# Editing a minibinder against a bacterial carrier domain-containing protein

The target is a bacterial carrier domain-containing protein, or possibly one domain of it.

Target sequence: MNDLRQKITVQFHETLDATDSKLLVDELKDDTVLLDSGLDSLGFAILVARLEEELEFDPFVEMEDAVYPVTFGDFIAIYERREAQE

Starting binder: SLEKLKKISKLALEKIKKGDYPIFVEYVIAVLEVKKNINVLRYAIIMLLESAKIKSSSMFESLLKEVAESEELSEETKEAVLEVLDEVEEEN

Predicted starting complex, target first:
């Protein structure tokens, strides 16, 4: 089991709850488009902040090329790539 | 202050959809209070503008003016936000 992936998935749902948002798809999957997921723009910032607190790193600080993550899978990959460099 | 941030997020979307653009600066500040990171700010702005259906040159001109005229934003933040606005406008 991927502990990092599970932490990100749990925090995504917790952030939706904290922002009074609801998941707009039946199940959050790697191909879920973030703009269609129910996560709003401030929710995105909150999610990243909460993940930094939990994981103790922030992969967005050192991104040289700000490629916008389109899907949930893209978002996870940003964290997985950063963790692998540790 | 999660409640404050939730109110600003909902208000910004509602006002921007109606063409009331001064709220955009408050939104940028709120995002930076949550996470002081230019890349996170860039992504949050992209999500907001796509949700609000900001597409016309006059809409972008109004947002650019609010950012450029702000006394609350650092020059670094202004530069980043203006770049994001230009990028989003090019997609339309």
């Amino acid at each position: 089991m991927n502990d990092l992936r599970q932490k990100i998935t749990v925090q995504f749902h917790e952030t939706l709850d904290a922002t009074d948002s609801k998941l707009l798809v039946d199940e959050l999957k790697d191909d879920t488009v973030l703009l269609d997921s129910g996560l709003d723009s401030l929710g995105f910032a909150i999610l990243v902040a909460r993940l930094e607190e939990e994981l103790e790193f922030d992969p967005f600080v050192e991104m040289e090329d700000a490629v916008y993550p389109v899907t949930f899978g893209d978002f996870i990959a940003i964290y997985e790539r950063r963790e692998a460099q540790e | 202050s999660l409640e404050k941030l939730k109110k600003i997020s909902k208000l910004a979307l509602e006002k921007i959809k109606k063409g009331d653009y001064p709220i955009f600066v408050e939104y940028v500040i709120a995002v930076l209070e949550v996470k002081k990171n230019i890349n996170v700010l860039r992504y949050a702005i992209i999500m907001l503008l796509e949700s609000a259906k900001i597409k016309s040159s006059s809409m972008f001109e109004s947002l650019l003016k609010e950012v450029a005229e702000s006394e609350e934003l650092s020059e670094e933040t202004k530069e980043a936000v203006l770049e994001v606005l230009d990028e989003v406008e090019e997609e339309n």

All structures and binding changes here come from a computer model that predicts and assesses interfaces, not from measurement.

## S9L and K35W

Problem: Binder Ser9, in helix 1, rests against target Leu42. Binder Lys35, in a loop, touches target Ala49 and forms salt bridges with Glu52 and Asp58. What do leucine and tryptophan do here?

Solution: Computed binding falls sharply, and no reliable pose emerges. Losing the salt bridges is a plausible cause, though the edits are not tested separately.

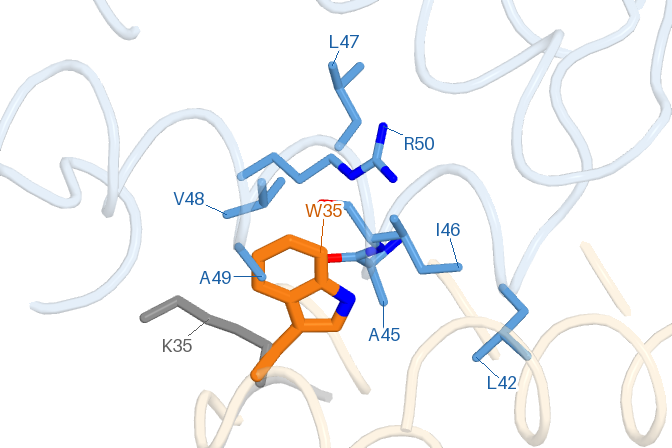
K35W laid onto the parent's pose near target Ala45, Val48 and Ala49, with the old side chain gray, the new one orange and target residues blue. Here and below, any dashes link polar atoms that lie close in one sampled model; a bond that most other predictions lack is treated as absent in the text.

## A30E and R42I

Problem: Binder Ala30, in helix 2, grazes target Leu42, while binder Arg42, in helix 3, leans on target Ala66. How do glutamate and isoleucine fare?

Solution: The candidate ranks far worse and cannot be placed with confidence. A charge beside hydrophobic Leu42 may be costly, as may a branched side chain at position 42.

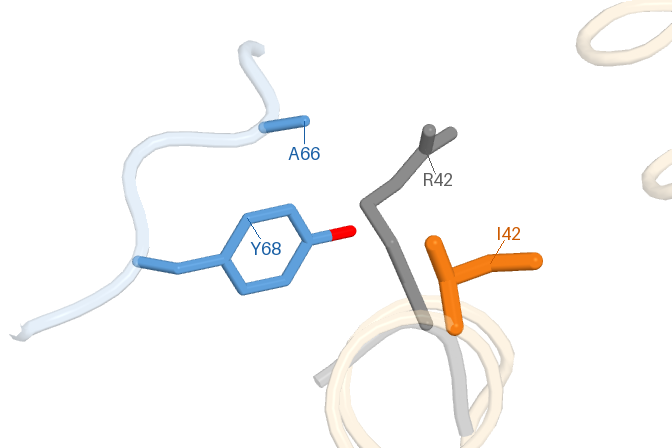
R42I beside target Ala66 and Tyr68.

## V31A

Problem: Binder Val31, in helix 2, packs against target Leu42. What happens when it shrinks to alanine?

Solution: The modelled interaction gets much weaker, with no dependable pose. Alanine probably leaves a gap in the hydrophobic packing around Leu42.

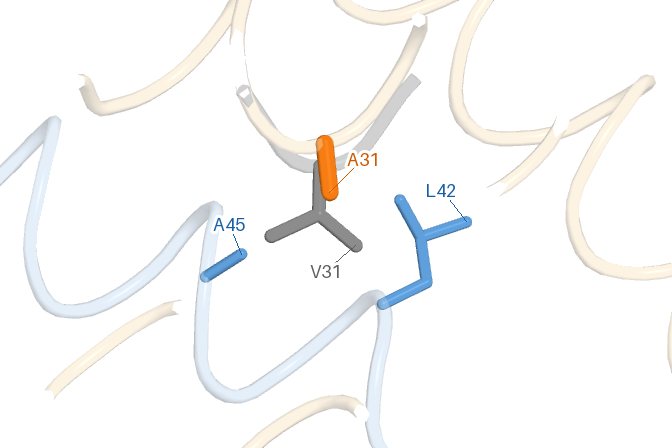
V31A beside target Leu42 and Ala45.

## A44M

Problem: Binder Ala44, in helix 3, sits against target Ser41. How does the longer methionine compare?

Solution: It is predicted to diminish binding greatly, and the complex has no reliable arrangement. The helix likely lies too close to the target here to admit a large side chain.

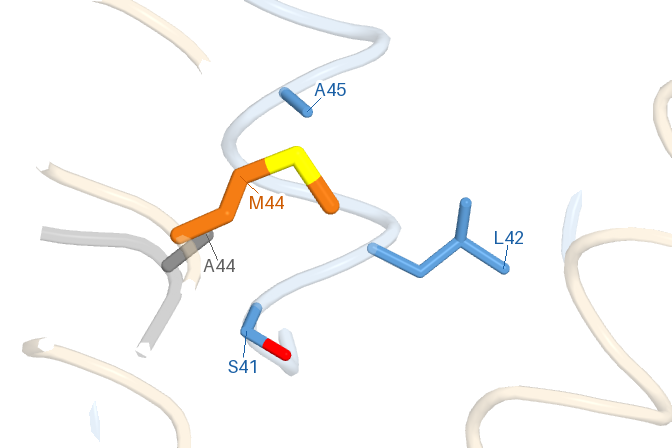
A44M beside target Ser41, Leu42 and Ala45.

## Y27D and N39R

Problem: Binder Tyr27, in helix 2, hydrogen-bonds to target Ser41. Binder Asn39, in helix 3, bonds to the backbone of target Phe60 and Met63. What follows from aspartate and arginine?

Solution: Computed binding drops steeply, leaving the pose uncertain. Aspartate may be too short, and arginine too long, to preserve those hydrogen bonds.

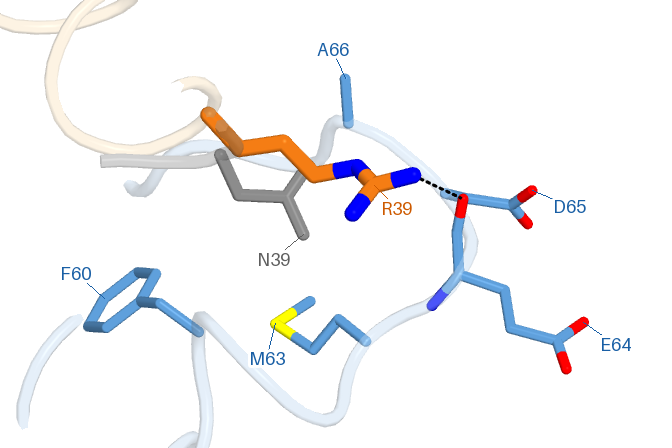
N39R beside target Phe60, Met63 and Ala66.

## Y43I

Problem: Binder Tyr43, in helix 3, lies among target Phe44, Phe60, Val67, Tyr68 and Pro69, and hydrogen-bonds to the Val67 backbone. What does isoleucine change?

Solution: The modelled interaction gets much stronger, and this candidate becomes the parent sequence. Ile43 gives up both interactions with Val67 but keeps the other contacts. A compact aliphatic side chain may fit this aromatic pocket well enough to outweigh the lost hydrogen bond.

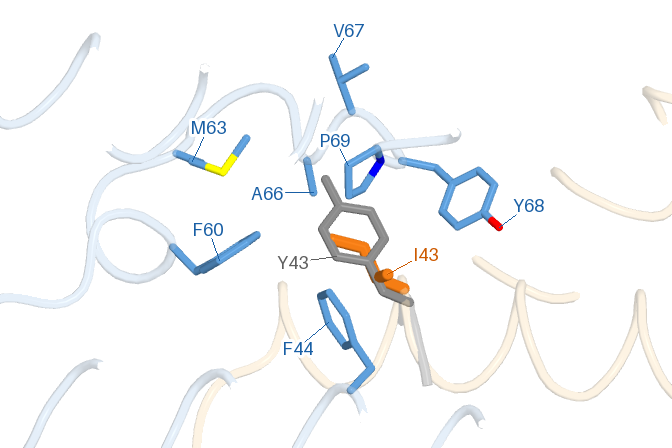
Y43I among target Phe44, Phe60, Tyr68 and Pro69.

## L48G

Problem: Binder Leu48, in helix 3, only brushes target Ser41. Does a change to glycine matter?

Solution: The edit is expected to hurt. Gly48 has the same faint contact, so the contacts do not explain the result. Glycine may destabilize the helix or the binder's own packing.

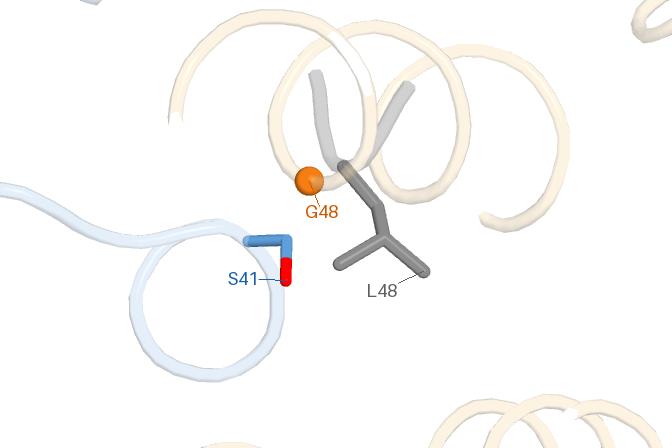
L48G near target Ser41.

## K35F and L48M

Problem: Binder Lys35 now touches target Val48 and Ala49 while pairing with Glu52 and Asp58, and binder Leu48 skims target Ser41. How do phenylalanine and methionine perform?

Solution: The candidate ranks far below the parent sequence, without a trustworthy pose. Phenylalanine cannot form salt bridges, a likely cost, although Met48 may contribute.

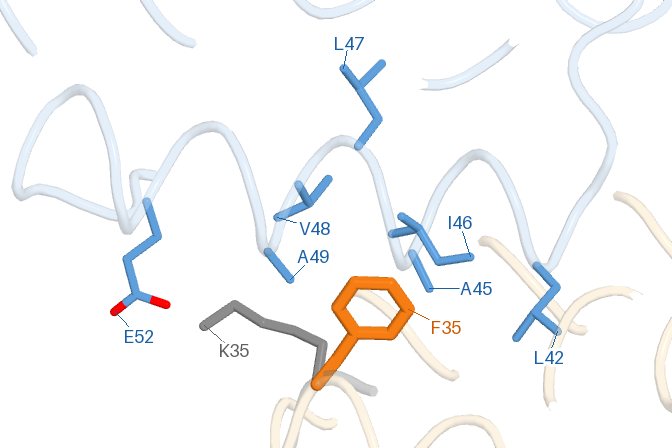
K35F laid onto the parent's pose near target Val48, Ala49 and Glu52.

## Y27T and N37K

Problem: Binder Tyr27 touches and hydrogen-bonds to target Ser41. Binder Asn37, in the loop, bonds to target Asp58 and contacts Phe60. What do threonine and lysine bring?

Solution: Computed binding goes far down, and no clear pose is found. Lysine could in principle pair with Asp58, but it may fit the loop poorly, and threonine probably cannot reach Ser41.

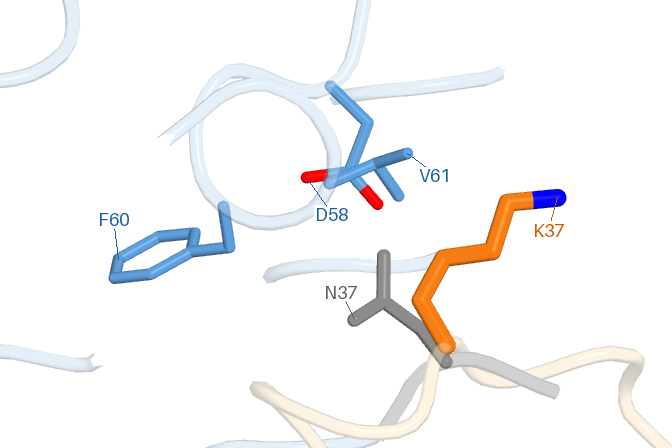
N37K beside target Asp58, Phe60 and Val61.

## V34M and I43Y

Problem: Binder Val34, in helix 2, meets target Ala45 and Ile46, and binder Ile43 fills the aromatic pocket. What happens with methionine at 34 and tyrosine back at 43?

Solution: The modelled interaction gets much weaker. Met34 adds target Ala49. Tyr43 touches target Leu34, Phe44 and Tyr68 and bonds to the Pro69 backbone, but leaves Phe60. Binder Asn39 loses its bond to target Met63, and binder Met47 loses target Tyr68. Given the Y43I result, tyrosine probably accounts for some of the decline, while methionine's share is unknown.

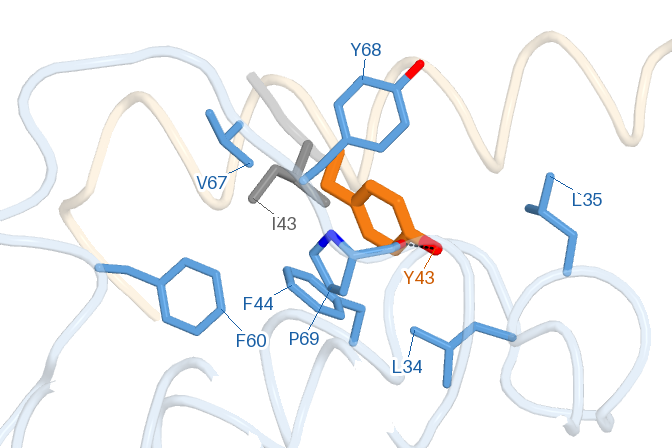
I43Y among target Leu34, Phe44, Tyr68 and Pro69.

## K6V and V31I

Problem: Binder Lys6, in helix 1, touches target Thr19 and forms a salt bridge with Asp20. Binder Val31 contacts target Leu42. How do valine and isoleucine compare?

Solution: The pair is predicted to boost binding, and both edits enter the parent sequence. Val6 trades the salt bridge for contact with Leu42, Ile31 adds target Ala45, and binder Leu2 reaches target Ile46. Binder Lys35 and Asn37 lose touch with target Val48 and Phe60, respectively. Fuller hydrophobic packing around Leu42 likely helps, though neither edit can be credited alone.

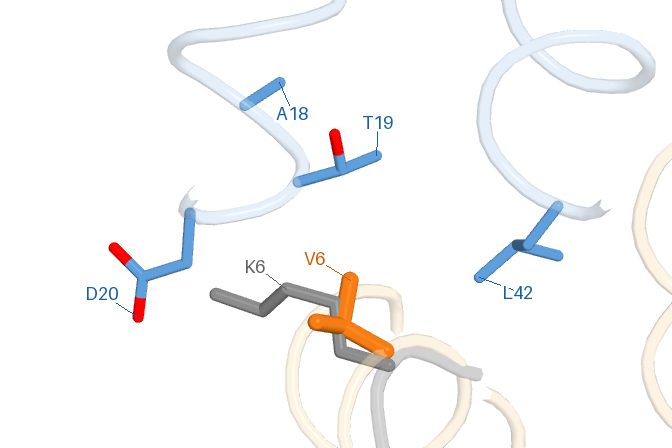
K6V beside target Thr19, Asp20 and Leu42.

## S9N

Problem: Binder Ser9 lies against target Leu42. What does the larger, still polar asparagine do?

Solution: Computed binding goes down. Yet Asn9 keeps Leu42 and hydrogen-bonds to target Asp40 and Ser41, while binder Leu5 and Asn37 pick up target Leu42 and Phe60, respectively. These gains do not explain the loss; perhaps stripping water from the amide costs more than its bonds repay.

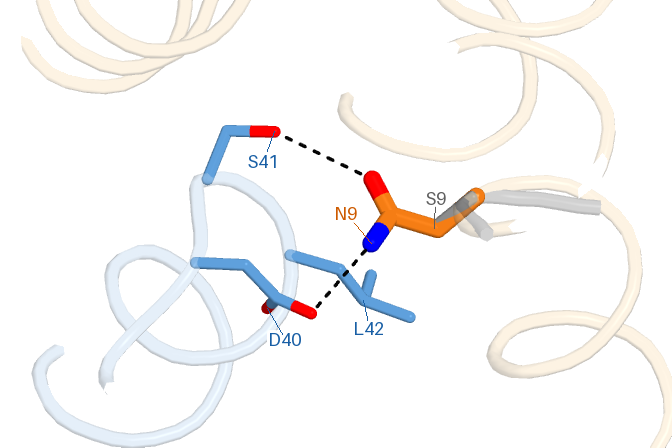
S9N beside target Asp40, Ser41 and Leu42.

## K35Q and A44F

Problem: Binder Lys35 pairs with target Glu52 and Asp58, and binder Ala44 abuts target Ser41. What is the effect of glutamine and phenylalanine?

Solution: The candidate ranks far worse, with no credible pose. Glutamine lacks lysine's charge, and phenylalanine probably crowds a site where methionine alone is already costly.

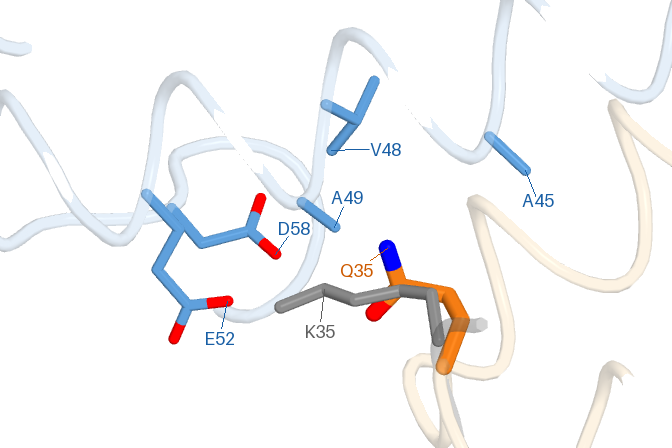
K35Q beside target Ala49, Glu52 and Asp58.

## K10R and V34Q

Problem: Binder Lys10, in helix 1, lightly touches target Thr19, Asp20, Ser21 and Asp40. Binder Val34 rests on target Ala45 and Ile46. How do arginine and glutamine fare?

Solution: Together they are expected to hurt badly. Arg10 hydrogen-bonds to Ser21 and the backbone of Thr19 and Asp20, and Gln34 keeps Ala45 and Ile46, but binder Val6 loses target Leu42. A polar amide on a hydrophobic surface may outweigh the added bonds.

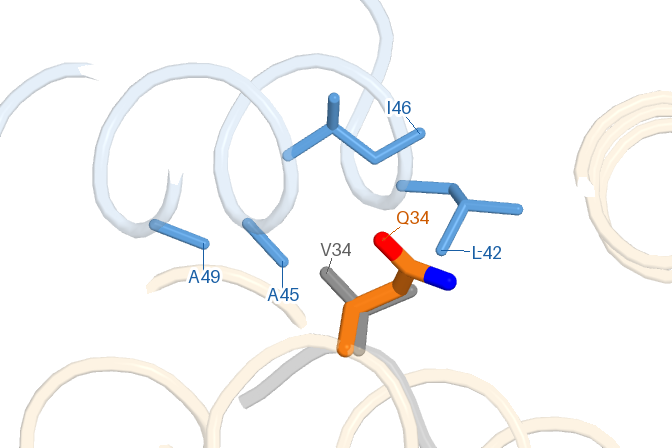
V34Q beside target Leu42, Ala45, Ile46 and Ala49.

## R42K

Problem: In the parent sequence, binder Arg42 makes only marginal contact with target Ala66. Does lysine, with the same charge, make a difference?

Solution: Computed binding goes up, and the edit is carried forward. Lys42 settles against Ala66, and binder Ile43 gains target Val67. The slimmer side chain may let this target loop sit closer to helix 3.

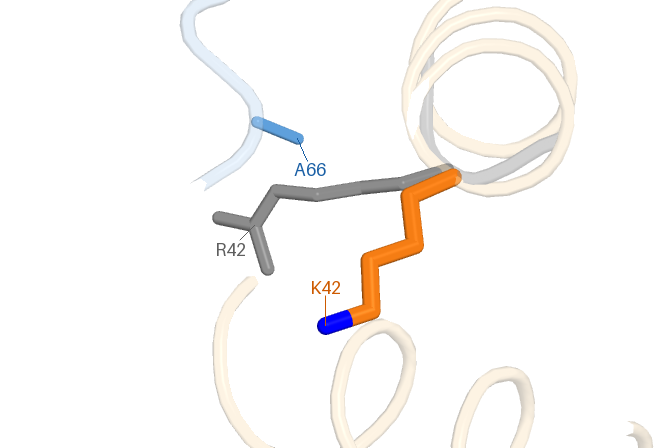
R42K beside target Ala66.

## L5F and Y27K

Problem: Binder Leu5, in helix 1, just reaches target Leu42, and binder Tyr27 hydrogen-bonds to target Ser41. What comes of phenylalanine and lysine?

Solution: The modelled interaction weakens greatly. Neither new residue holds a consistent target contact. Binder Val6 and Val34 also lose Leu42, and binder Ile31 loses target Ala45, suggesting that one or both edits shift helices 1 and 2.

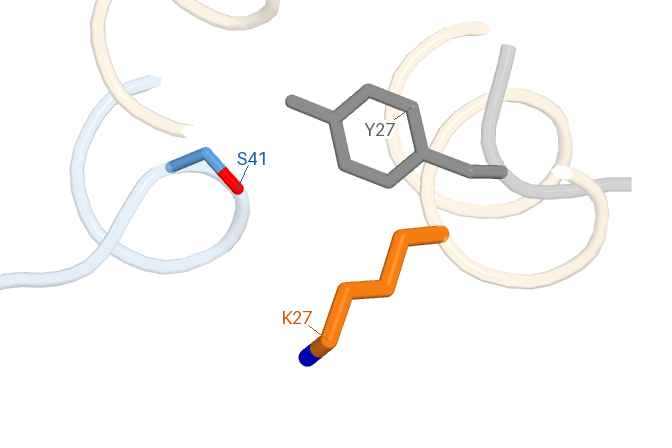
Y27K near target Ser41.

## K35F and N39F

Problem: Binder Lys35 bridges to target Glu52 and Asp58, while binder Asn39 now bonds to the backbone of target Phe60, Met63 and Ala66. What if both become phenylalanine?

Solution: Predicted binding is greatly diminished, and the binder's placement is uncertain. Phenylalanine supplies neither a charge nor side-chain hydrogen bonds, so both polar anchors are probably lost.

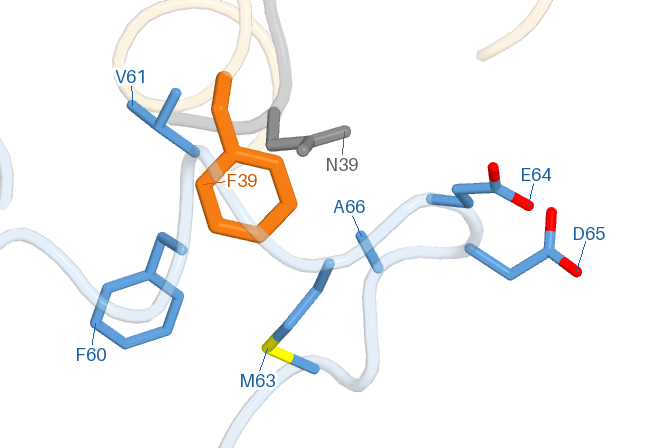
N39F beside target Phe60, Met63 and Ala66.

## S51E

Problem: Binder Ser51, in helix 3, scarcely meets target Leu35. What does glutamate do there?

Solution: Computed binding is essentially unchanged, so the parent sequence keeps serine. Glu51 does pack against Leu35, but the contact may be too peripheral to matter.

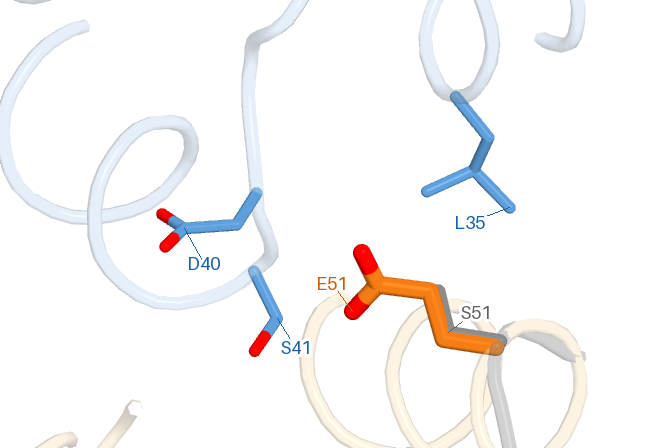
S51E near target Leu35, Asp40 and Ser41.

## The design with K6V, V31I, R42K and Y43I

The best design overall ranks far better than the starting binder, and its interface is predicted with confidence.

Final sequence: SLEKLVKISKLALEKIKKGDYPIFVEYVIAILEVKKNINVLKIAIIMLLESAKIKSSSMFESLLKEVAESEELSEETKEAVLEVLDEVEEEN

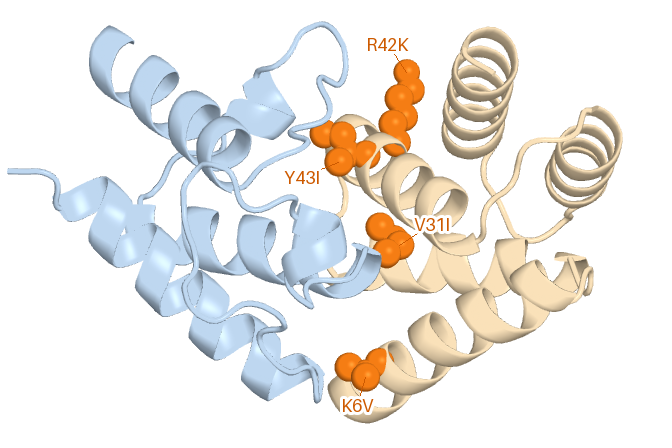
The final complex, with the target pale blue, the binder pale orange and the side chains changed by K6V, V31I, R42K and Y43I as orange spheres.

## What does this target want from a binder?

The predictions favor aliphatic side chains on two hydrophobic surfaces. The pocket formed by target Phe44, Phe60, Tyr68 and Pro69 prefers isoleucine to tyrosine at binder position 43, with binder Val40, Ile46 and Met47 packing nearby. The patch around target Leu42, Ala45 and Ile46 is covered by binder Val6, Ile31 and Val34, and alanine at 31 appears too small.

Around these surfaces, the predictions favor keeping the binder's polar anchors: Lys35 for target Glu52 and Asp58, Asn39 for the target backbone, and Tyr27 for target Ser41. This evidence is less direct, because each is only replaced alongside another edit. On the binder, position 44 does best staying small, and position 42 prefers lysine to arginine.

The modelled results argue against glycine at binder position 48, asparagine at 9 and, less certainly, a polar side chain at 34. They also caution against adding hydrogen bonds for their own sake, since close fit appears to matter more against this target.